# Shaping a minibinder against UbiX

The starting design is a helical minibinder of 67 residues that rests its second and third helices on a largely hydrophobic patch of the flavin prenyltransferase UbiX. Every structure and binding effect described here is a computational prediction, not a measurement.

Target sequence: MRLIIGISGASGTIYAVKLLEALKDMNVETHLIITKTAEEILNFENELSKEDLKKLANQFYEENDLKALITSGSYKTDGMIIIPCSMKTLAGIALGYSSNLILRAADVTLKEKRPLILVVRETPLNLIHLENMVKAAKAGAIIFPASPAFYHKPKTINDLVNYIVGKILSLFNLDYKFKVEWKGFEK

Starting binder sequence: SPPMTREERYAEALRRLGGMPSLATIAMMLSDQYMAEAVAEGFDADEVQLEMFERAARLIQELVARS

Structure prediction before any mutation:
């Protein structure tokens, strides 16, 4: 299995870290792109660098590498996950404006009818954000919420992260066993 | 015909989104935002949850129709 993983400039880079760790454990081939803005957020939120994430992936590409193999439909993949997906990246997908490698790979993924998962996190949402999500969904992208407002179910942030990553993996028929213990709110 | 149950109202709101799972997801995301606003204004989340989802689904249906 080969997946493209795009990390764009939104809060929630921990989801990307946990997803890459899980995919590495499952021996899934990953092709990683991270934007400069996402690098800054990764450092701020997690004290991690681009170099730390490169160790988790099989291939790494700079966001301006428009000659990468993943820009070609003939280079087969099983899909793409943008995690987190910024509202800027969402807009580029909705409008078909492919200005960087993440957006180019997403365009190819849609064109080839491969799964494109957009893990979106934005609060509050405005009408433009909603319209762009509807456009992307109609184009075949899968809209996936990173942080639902019903957060009162999980006991820890790690429980929420593992739950979200597990649900994303299930879209690719990957069953990853996180050791998650639900206590207190199950009753 | 008898009045719809809360479960039937929820299912009807989902049906109006045309069987597209991502549209239901977007409606849920908007509904969560409406709920956060309602709770901030002093409403009981359990009492208004279904109404906020129905409101969200109607807006998403309108956006689909415009596009």
């Amino acid at each position: 299995m080969r997946l493209i993983i795009g990390i764009s400039g939104a809060s929630g880079t921990i989801y990307a870290v946990k997803l890459l760790e899980a995919l590495k454990d499952m021996n899934v081939e990953t092709h990683l792109i991270i934007t400069k803005t996402a690098e800054e957020i990764l450092n701020f939120e997690n004290e991690l660098s681009k170099e730390d994430l490169k160790k988790l992936a099989n291939q790494f590409y700079e966001e301006n590498d428009l000659k990468a193999l993943i820009t070609s439909g003939s280079y087969k993949t099983d899909g793409m996950i943008i995690i987190p997906c910024s509202m800027k990246t969402l807009a580029g997908i909705a409008l078909g404006y492919s200005s960087n490698l993440i957006l180019r790979a997403a365009d190819v993924t849609l064109k080839e009818k491969r799964p494109l998962i957009l893990v979106v996190r934005e609060t509050p949402l405005n009408l433009i954000h909603l319209e762009n999500m509807v456009k992307a969904a109609k184009a075949g992208a899968i809209i996936f919420p990173a942080s639902p407002a019903f957060y009162h179910k999980p006991k820890t942030i790690n429980d929420l992260v593992n739950y979200i990553v597990g649900k994303i993996l299930s879209l690719f028929n990957l069953d990853y066993k996180f050791k998650v213990e639900w206590k207190g709110f199950e009753k | 015909s008898p009045p719809m149950t809360r479960e039937e109202r929820y299912a009807e709101a989902l049906r109006r989104l045309g069987g597209m799972p991502s549209l239901a997801t977007i409606a849920m995301m908007l509904s969560d935002q409406y709920m956060a606003e309602a709770v901030a204004e002093g409403f009981d989340a359990d009492e208004v949850q279904l109404e906020m989802f129905e409101r969200a689904a109607r807006l998403i249906q309108e956006l689909v129709a415009r596009s």

On binder helix 2, I26 sits against target M133, V134 and I143, flanked by binder L23, T25, M29 and L30. Binder S22 and Q33 hydrogen-bond to the target's backbone at either end of this stretch. Helix 3 contributes L63 and V64, and the terminal S67 hydrogen-bonds to target K138.

Each trial mutates the incumbent, the best binder so far, and is compared with it. Mutations carry forward only where stated.

## Trial 1

Q: Is I26W tolerated without loss of affinity?

A: No, predicted affinity falls sharply. Isoleucine fits against target M133, V134 and I143, whereas the variant has no reliable placement. Tryptophan is probably too bulky for this central site.

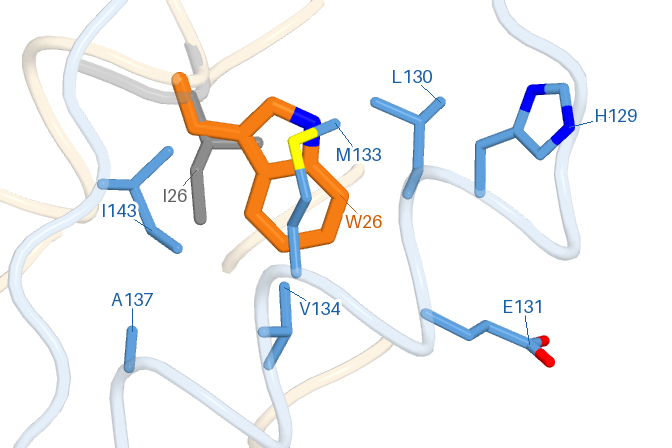
I26W overlaid on the earlier pose, with the old side chain gray, the new one orange, and target residues including M133, V134 and I143 blue. The close-ups each come from a single predicted structure, whose polar contacts are dashed; some don't hold up in repeat predictions, and the text doesn't count them.

## Trial 2

Q: Does the P3S, M20D, F43D variant retain, exceed or fall short of the incumbent's binding?

A: It is predicted to fall short. Binder loop positions 3 and 43 make no lasting target contact before or after. M20 grazes target A137 and K138, and aspartate gives up that contact, but the loss cannot be assigned to any one mutation.

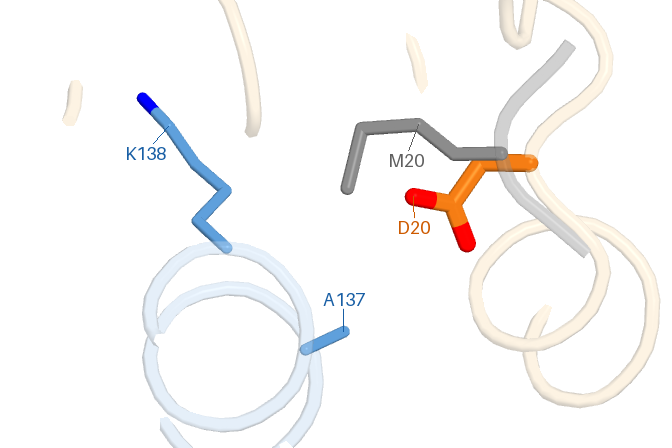
M20D beside target A137 and K138.

## Trial 3

Q: Is I26K expected to enhance or reduce affinity?

A: It is expected to reduce it greatly. No convincing bound arrangement replaces the packing on target M133, V134 and I143. Burying a charge among these nonpolar side chains is likely to be costly.

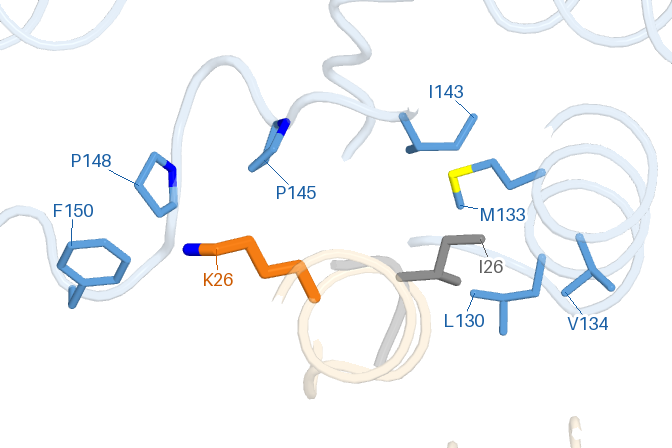
I26K overlaid on the earlier pose, near target M133, V134 and I143.

## Trial 4

Q: Is L63T tolerated without loss of affinity?

A: No, much of the predicted affinity is lost. Leucine spans target L127, L130, E131 and V134; with threonine, the binder's position becomes uncertain. A shorter, more polar side chain probably cannot anchor helix 3.

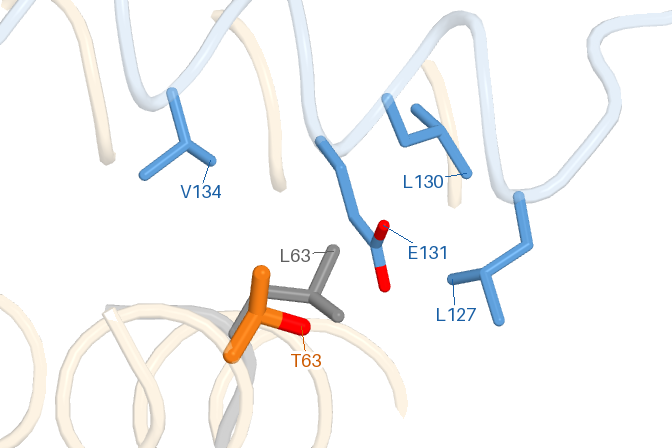
L63T with target L127, L130, E131 and V134.

## Trial 5

Q: Does I26F retain, exceed or fall short of the incumbent's binding?

A: Its computed binding falls far short. Phenylalanine is hydrophobic, yet the fit against target M133, V134 and I143 gives way to an unresolved pose. The site seems to lack room for a rigid ring.

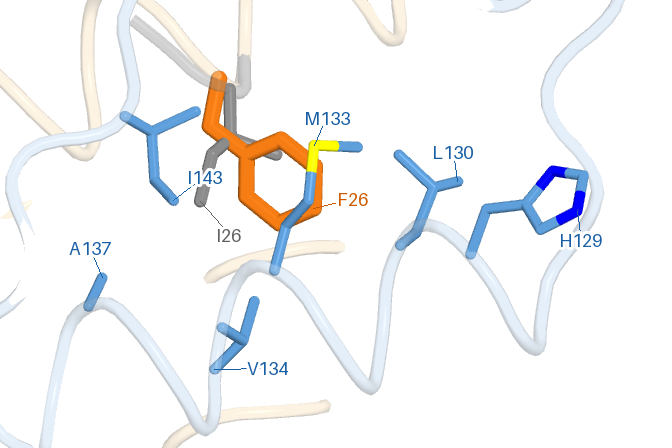
I26F superimposed on the earlier pose, near target M133, V134 and I143.

## Trial 6

Q: Is D32P expected to enhance or reduce affinity?

A: A large reduction is expected. Binder D32 has no persistent target contact, but the variant cannot be placed with confidence. Proline lacks a backbone amide hydrogen and may distort helix 2 just beside binder Q33.

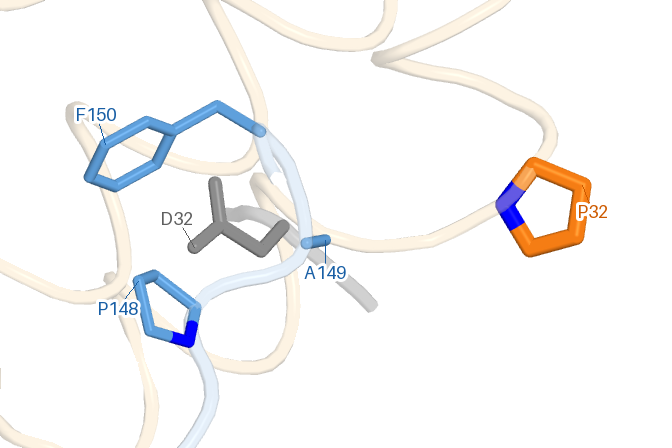
D32P overlaid on the earlier pose, near target P148, A149 and F150.

## Trial 7

Q: Is Q33M tolerated without loss of affinity?

A: No, predicted affinity drops. Glutamine lies against target P124 and L125 and hydrogen-bonds to the L125 backbone. Methionine keeps only the L125 packing. Elsewhere, binder T25 leaves target I143 and binder S67 meets target K135. The missing hydrogen bond is a plausible cause of the drop.

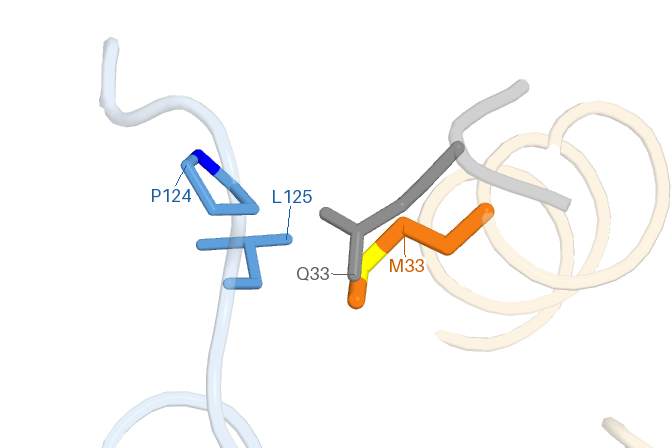
Q33M beside target P124 and L125.

## Trial 8

Q: Does I26G retain, exceed or fall short of the incumbent's binding?

A: It is predicted to fall far short. Glycine offers no side chain to target M133, V134 and I143, and no dependable pose emerges. It probably leaves a cavity and loosens the helix.

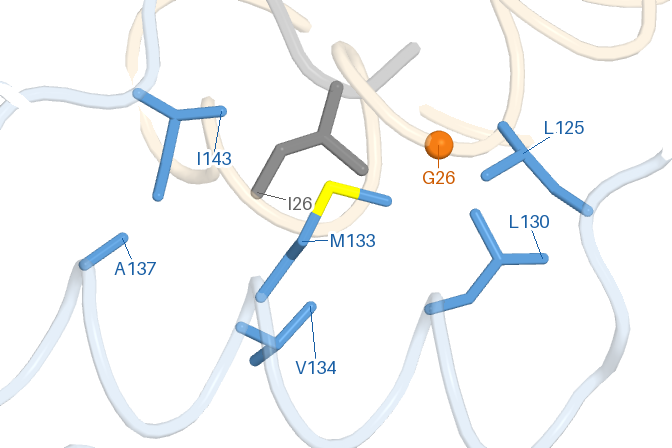
I26G laid over the earlier pose, near target M133, V134 and I143.

## Trial 9

Q: Is L30Y expected to enhance or reduce affinity?

A: It is expected to reduce it severely. Leucine rests on target L130, whereas tyrosine only brushes target L125. Binder I26, L59 and I60 now meet L130, but binder M29 loses its packing on L125, and Q33 on target P124 and L125. The larger ring appears to unseat this end of helix 2.

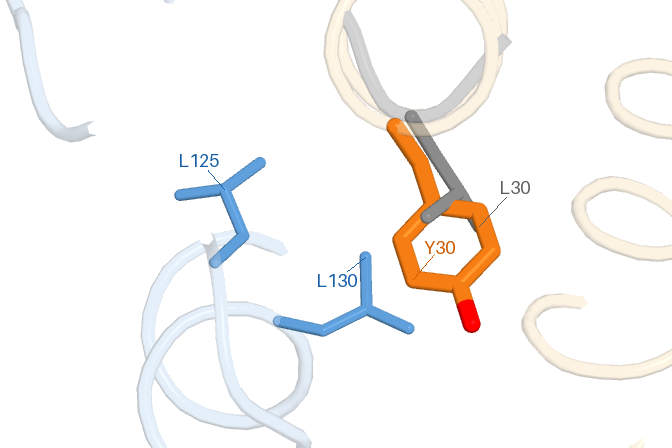
L30Y with target L125 and L130.

## Trial 10

Q: Are S22V, M29F and L63F together tolerated without loss of affinity?

A: No, modelled affinity falls steeply. In the incumbent, S22 bonds to the backbone of target A141 and I143, M29 nestles among target V120, L125, M133 and P145, and L63 lies along the target helix. The variant has no trustworthy pose. Losing the hydroxyl or crowding in either ring could be responsible.

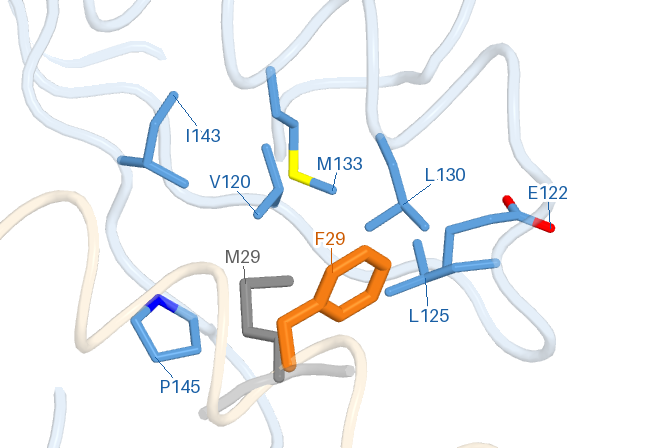
M29F overlaid on the earlier pose, near target V120, L125, M133 and P145.

## Trial 11

Q: Does the D32H, L63V, V64I variant retain, exceed or fall short of the incumbent's binding?

A: Its predicted binding falls short. Binder position 32 still makes no lasting contact. V63 keeps target E131 and V134 but misses L127 and L130, while I64 trades packing on target V134 for glancing contact with V134 and K138. Binder S22 also loses its bond to target A141, and T25 its contact with target I143. Valine's shorter reach may matter, though its effect is not isolated.

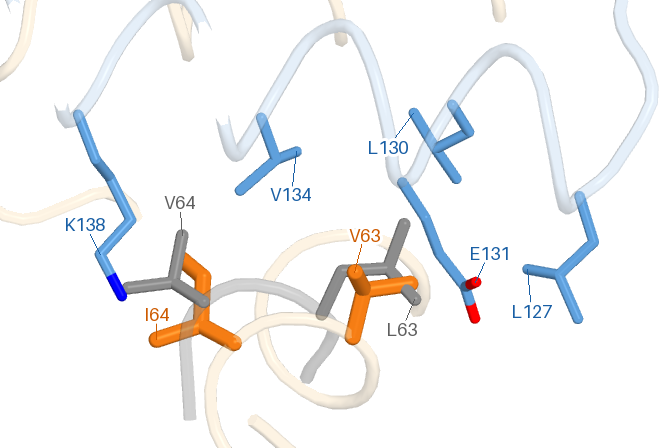
L63V and V64I with target L127, L130, E131, V134 and K138.

## Trial 12

Q: Is R58D expected to enhance or reduce affinity?

A: A severe reduction is expected. Binder R58 makes no regular target contact, so contacts do not explain why the variant's pose becomes uncertain. Aspartate reverses the charge and is a poor helix former, which might destabilize helix 3.

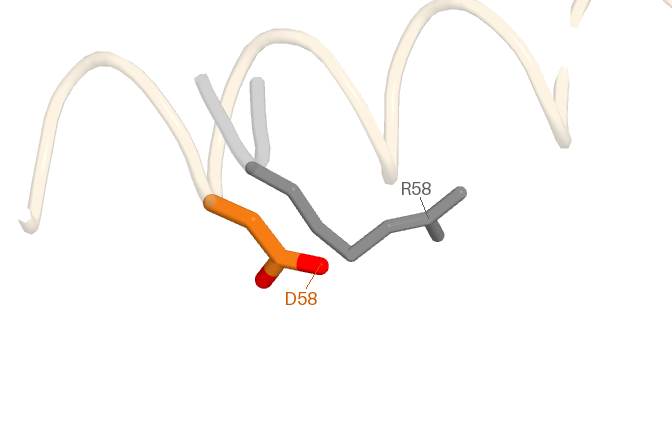
R58D, with no target residue close enough to draw.

## Trial 13

Q: Is L59V tolerated without loss of affinity?

A: Yes, predicted affinity is about unchanged, and the incumbent stays. Leucine only skims target L130, and valine loses that touch, suggesting that it contributes little.

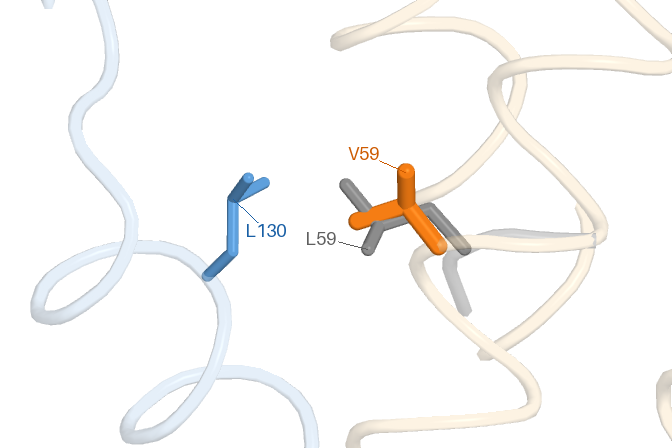
L59V near target L130.

## Trial 14

Q: Does I26L retain, exceed or fall short of the incumbent's binding?

A: Its modelled binding falls far short. Leucine matches isoleucine in size and nonpolar character, yet yields no reliable fit on target M133, V134 and I143. Isoleucine branches closer to the backbone, so the site appears to select for shape as well as chemistry.

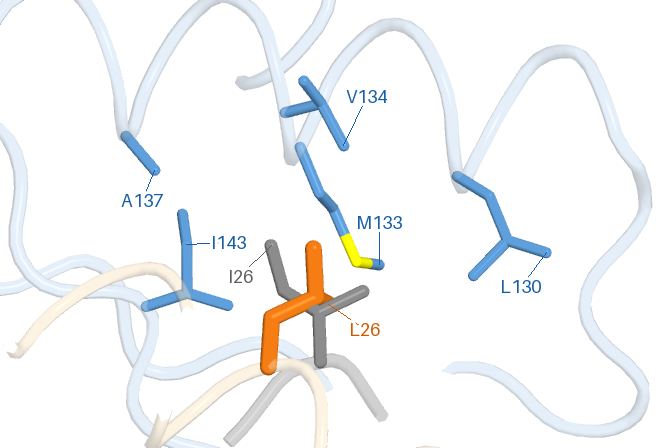
I26L with target M133, V134 and I143.

## Trial 15

Q: Are D32Y, Q33Y and S67Y together expected to enhance or reduce affinity?

A: They are expected to reduce it greatly. In the incumbent, Q33 bonds to the backbone of target L125 and S67 to target K138, while D32 has no steady partner. The variant's placement is unresolved. Lost hydrogen bonds and added bulk are plausible causes, but the mutations cannot be judged separately.

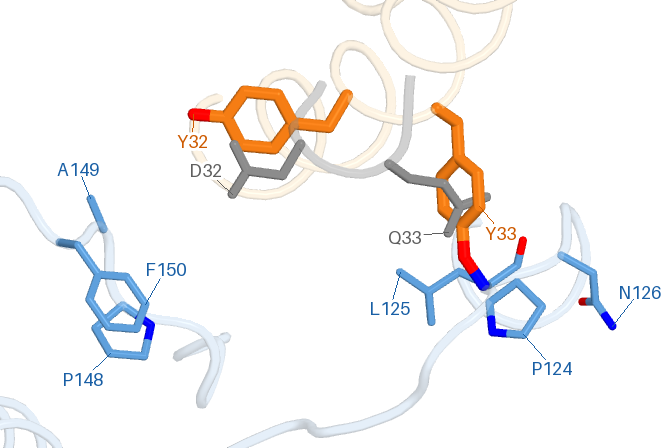
Q33Y and D32Y near target P124, L125, A149 and F150.

## Trial 16

Q: Is M20H tolerated without loss of affinity?

A: Yes, and predicted affinity even improves, so M20H carries forward. Where methionine only grazes target A137 and K138, histidine settles against A137 and hydrogen-bonds to its backbone. Its polar ring seems to secure a loosely held edge of the interface.

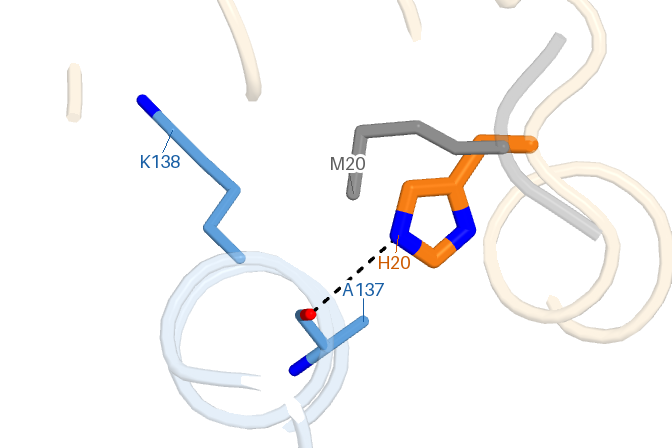
M20H beside target A137 and K138.

## Trial 17

Q: Does the E7D, M35E, M52K variant retain, exceed or fall short of the incumbent's binding?

A: It is predicted to exceed it by far, and all three mutations join M20H in the new incumbent. None of these positions steadily contacts the target before or after. Elsewhere, binder L23 gains target A137 and binder T25 loses target I143, which hardly explains so large a gain. Replacing methionines with charged residues might favor the binder's fold, but no single mutation can take the credit.

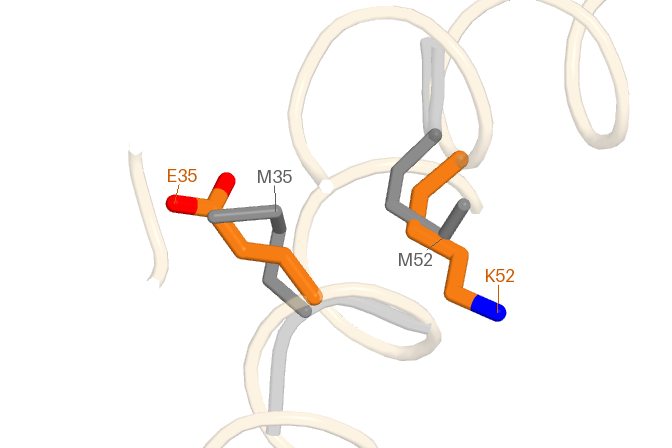
M35E and M52K, with no target residue close enough to draw.

## Trial 18

Q: Is D32E expected to enhance or reduce affinity?

A: It is expected to reduce it sharply. Aspartate lightly touches target F150 in this incumbent, while the longer glutamate presses on target A149. Binder T25 regains target I143, but binder L23 and L63 lose target A137 and V134 respectively. The new contact may tip the binder away from the target helix.

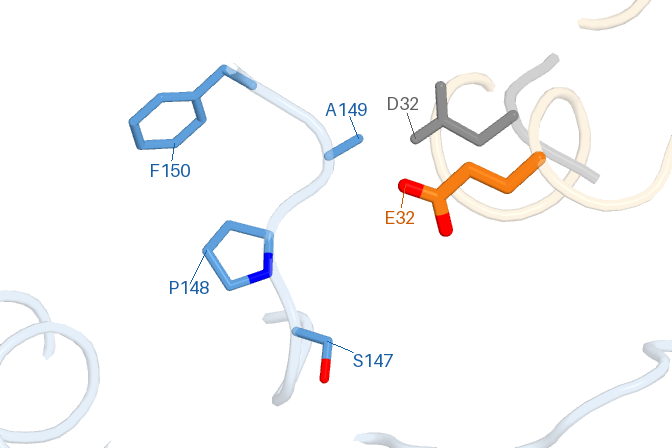
D32E near target S147, P148, A149 and F150.

## The resulting design

The best design is that of trial 17, carrying E7D, M20H, M35E and M52K. Its predicted binding is far better than the starting design's, and its interface is modelled with confidence.

Final binder sequence: SPPMTRDERYAEALRRLGGHPSLATIAMMLSDQYEAEAVAEGFDADEVQLEKFERAARLIQELVARS

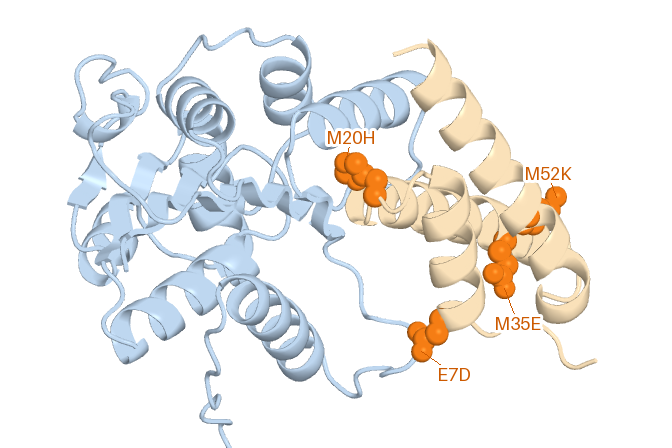
The final complex, with the target pale blue, the binder pale orange, and side chains that differ from the start as orange spheres.

## What this target wants from a binder

The predictions favor a closely fitted nonpolar center. Binder position 26 calls for isoleucine against target M133, V134 and I143, and even leucine fares far worse. Leucine suits binder position 30, on target L130, and position 63, across target L127, L130, E131 and V134. Binder L23, T25 and M29 extend the packing, though none is tested alone.

Around this center, the predictions favor polar side chains that reach the target's backbone: binder H20 to A137, S22 to I143 and Q33 to L125, with single mutations supporting the histidine and glutamine. Binder V64, through its backbone, and S67 also hydrogen-bond to target K138. Away from the interface, binder D7, E35 and K52 are favored as a set.

The predictions argue against aromatic rings at binder positions 26 and 30, lysine or glycine at 26, and shorter side chains at 63. They also disfavor proline or glutamate at 32 and aspartate at 58, so a position with little or no target contact is not necessarily free to change.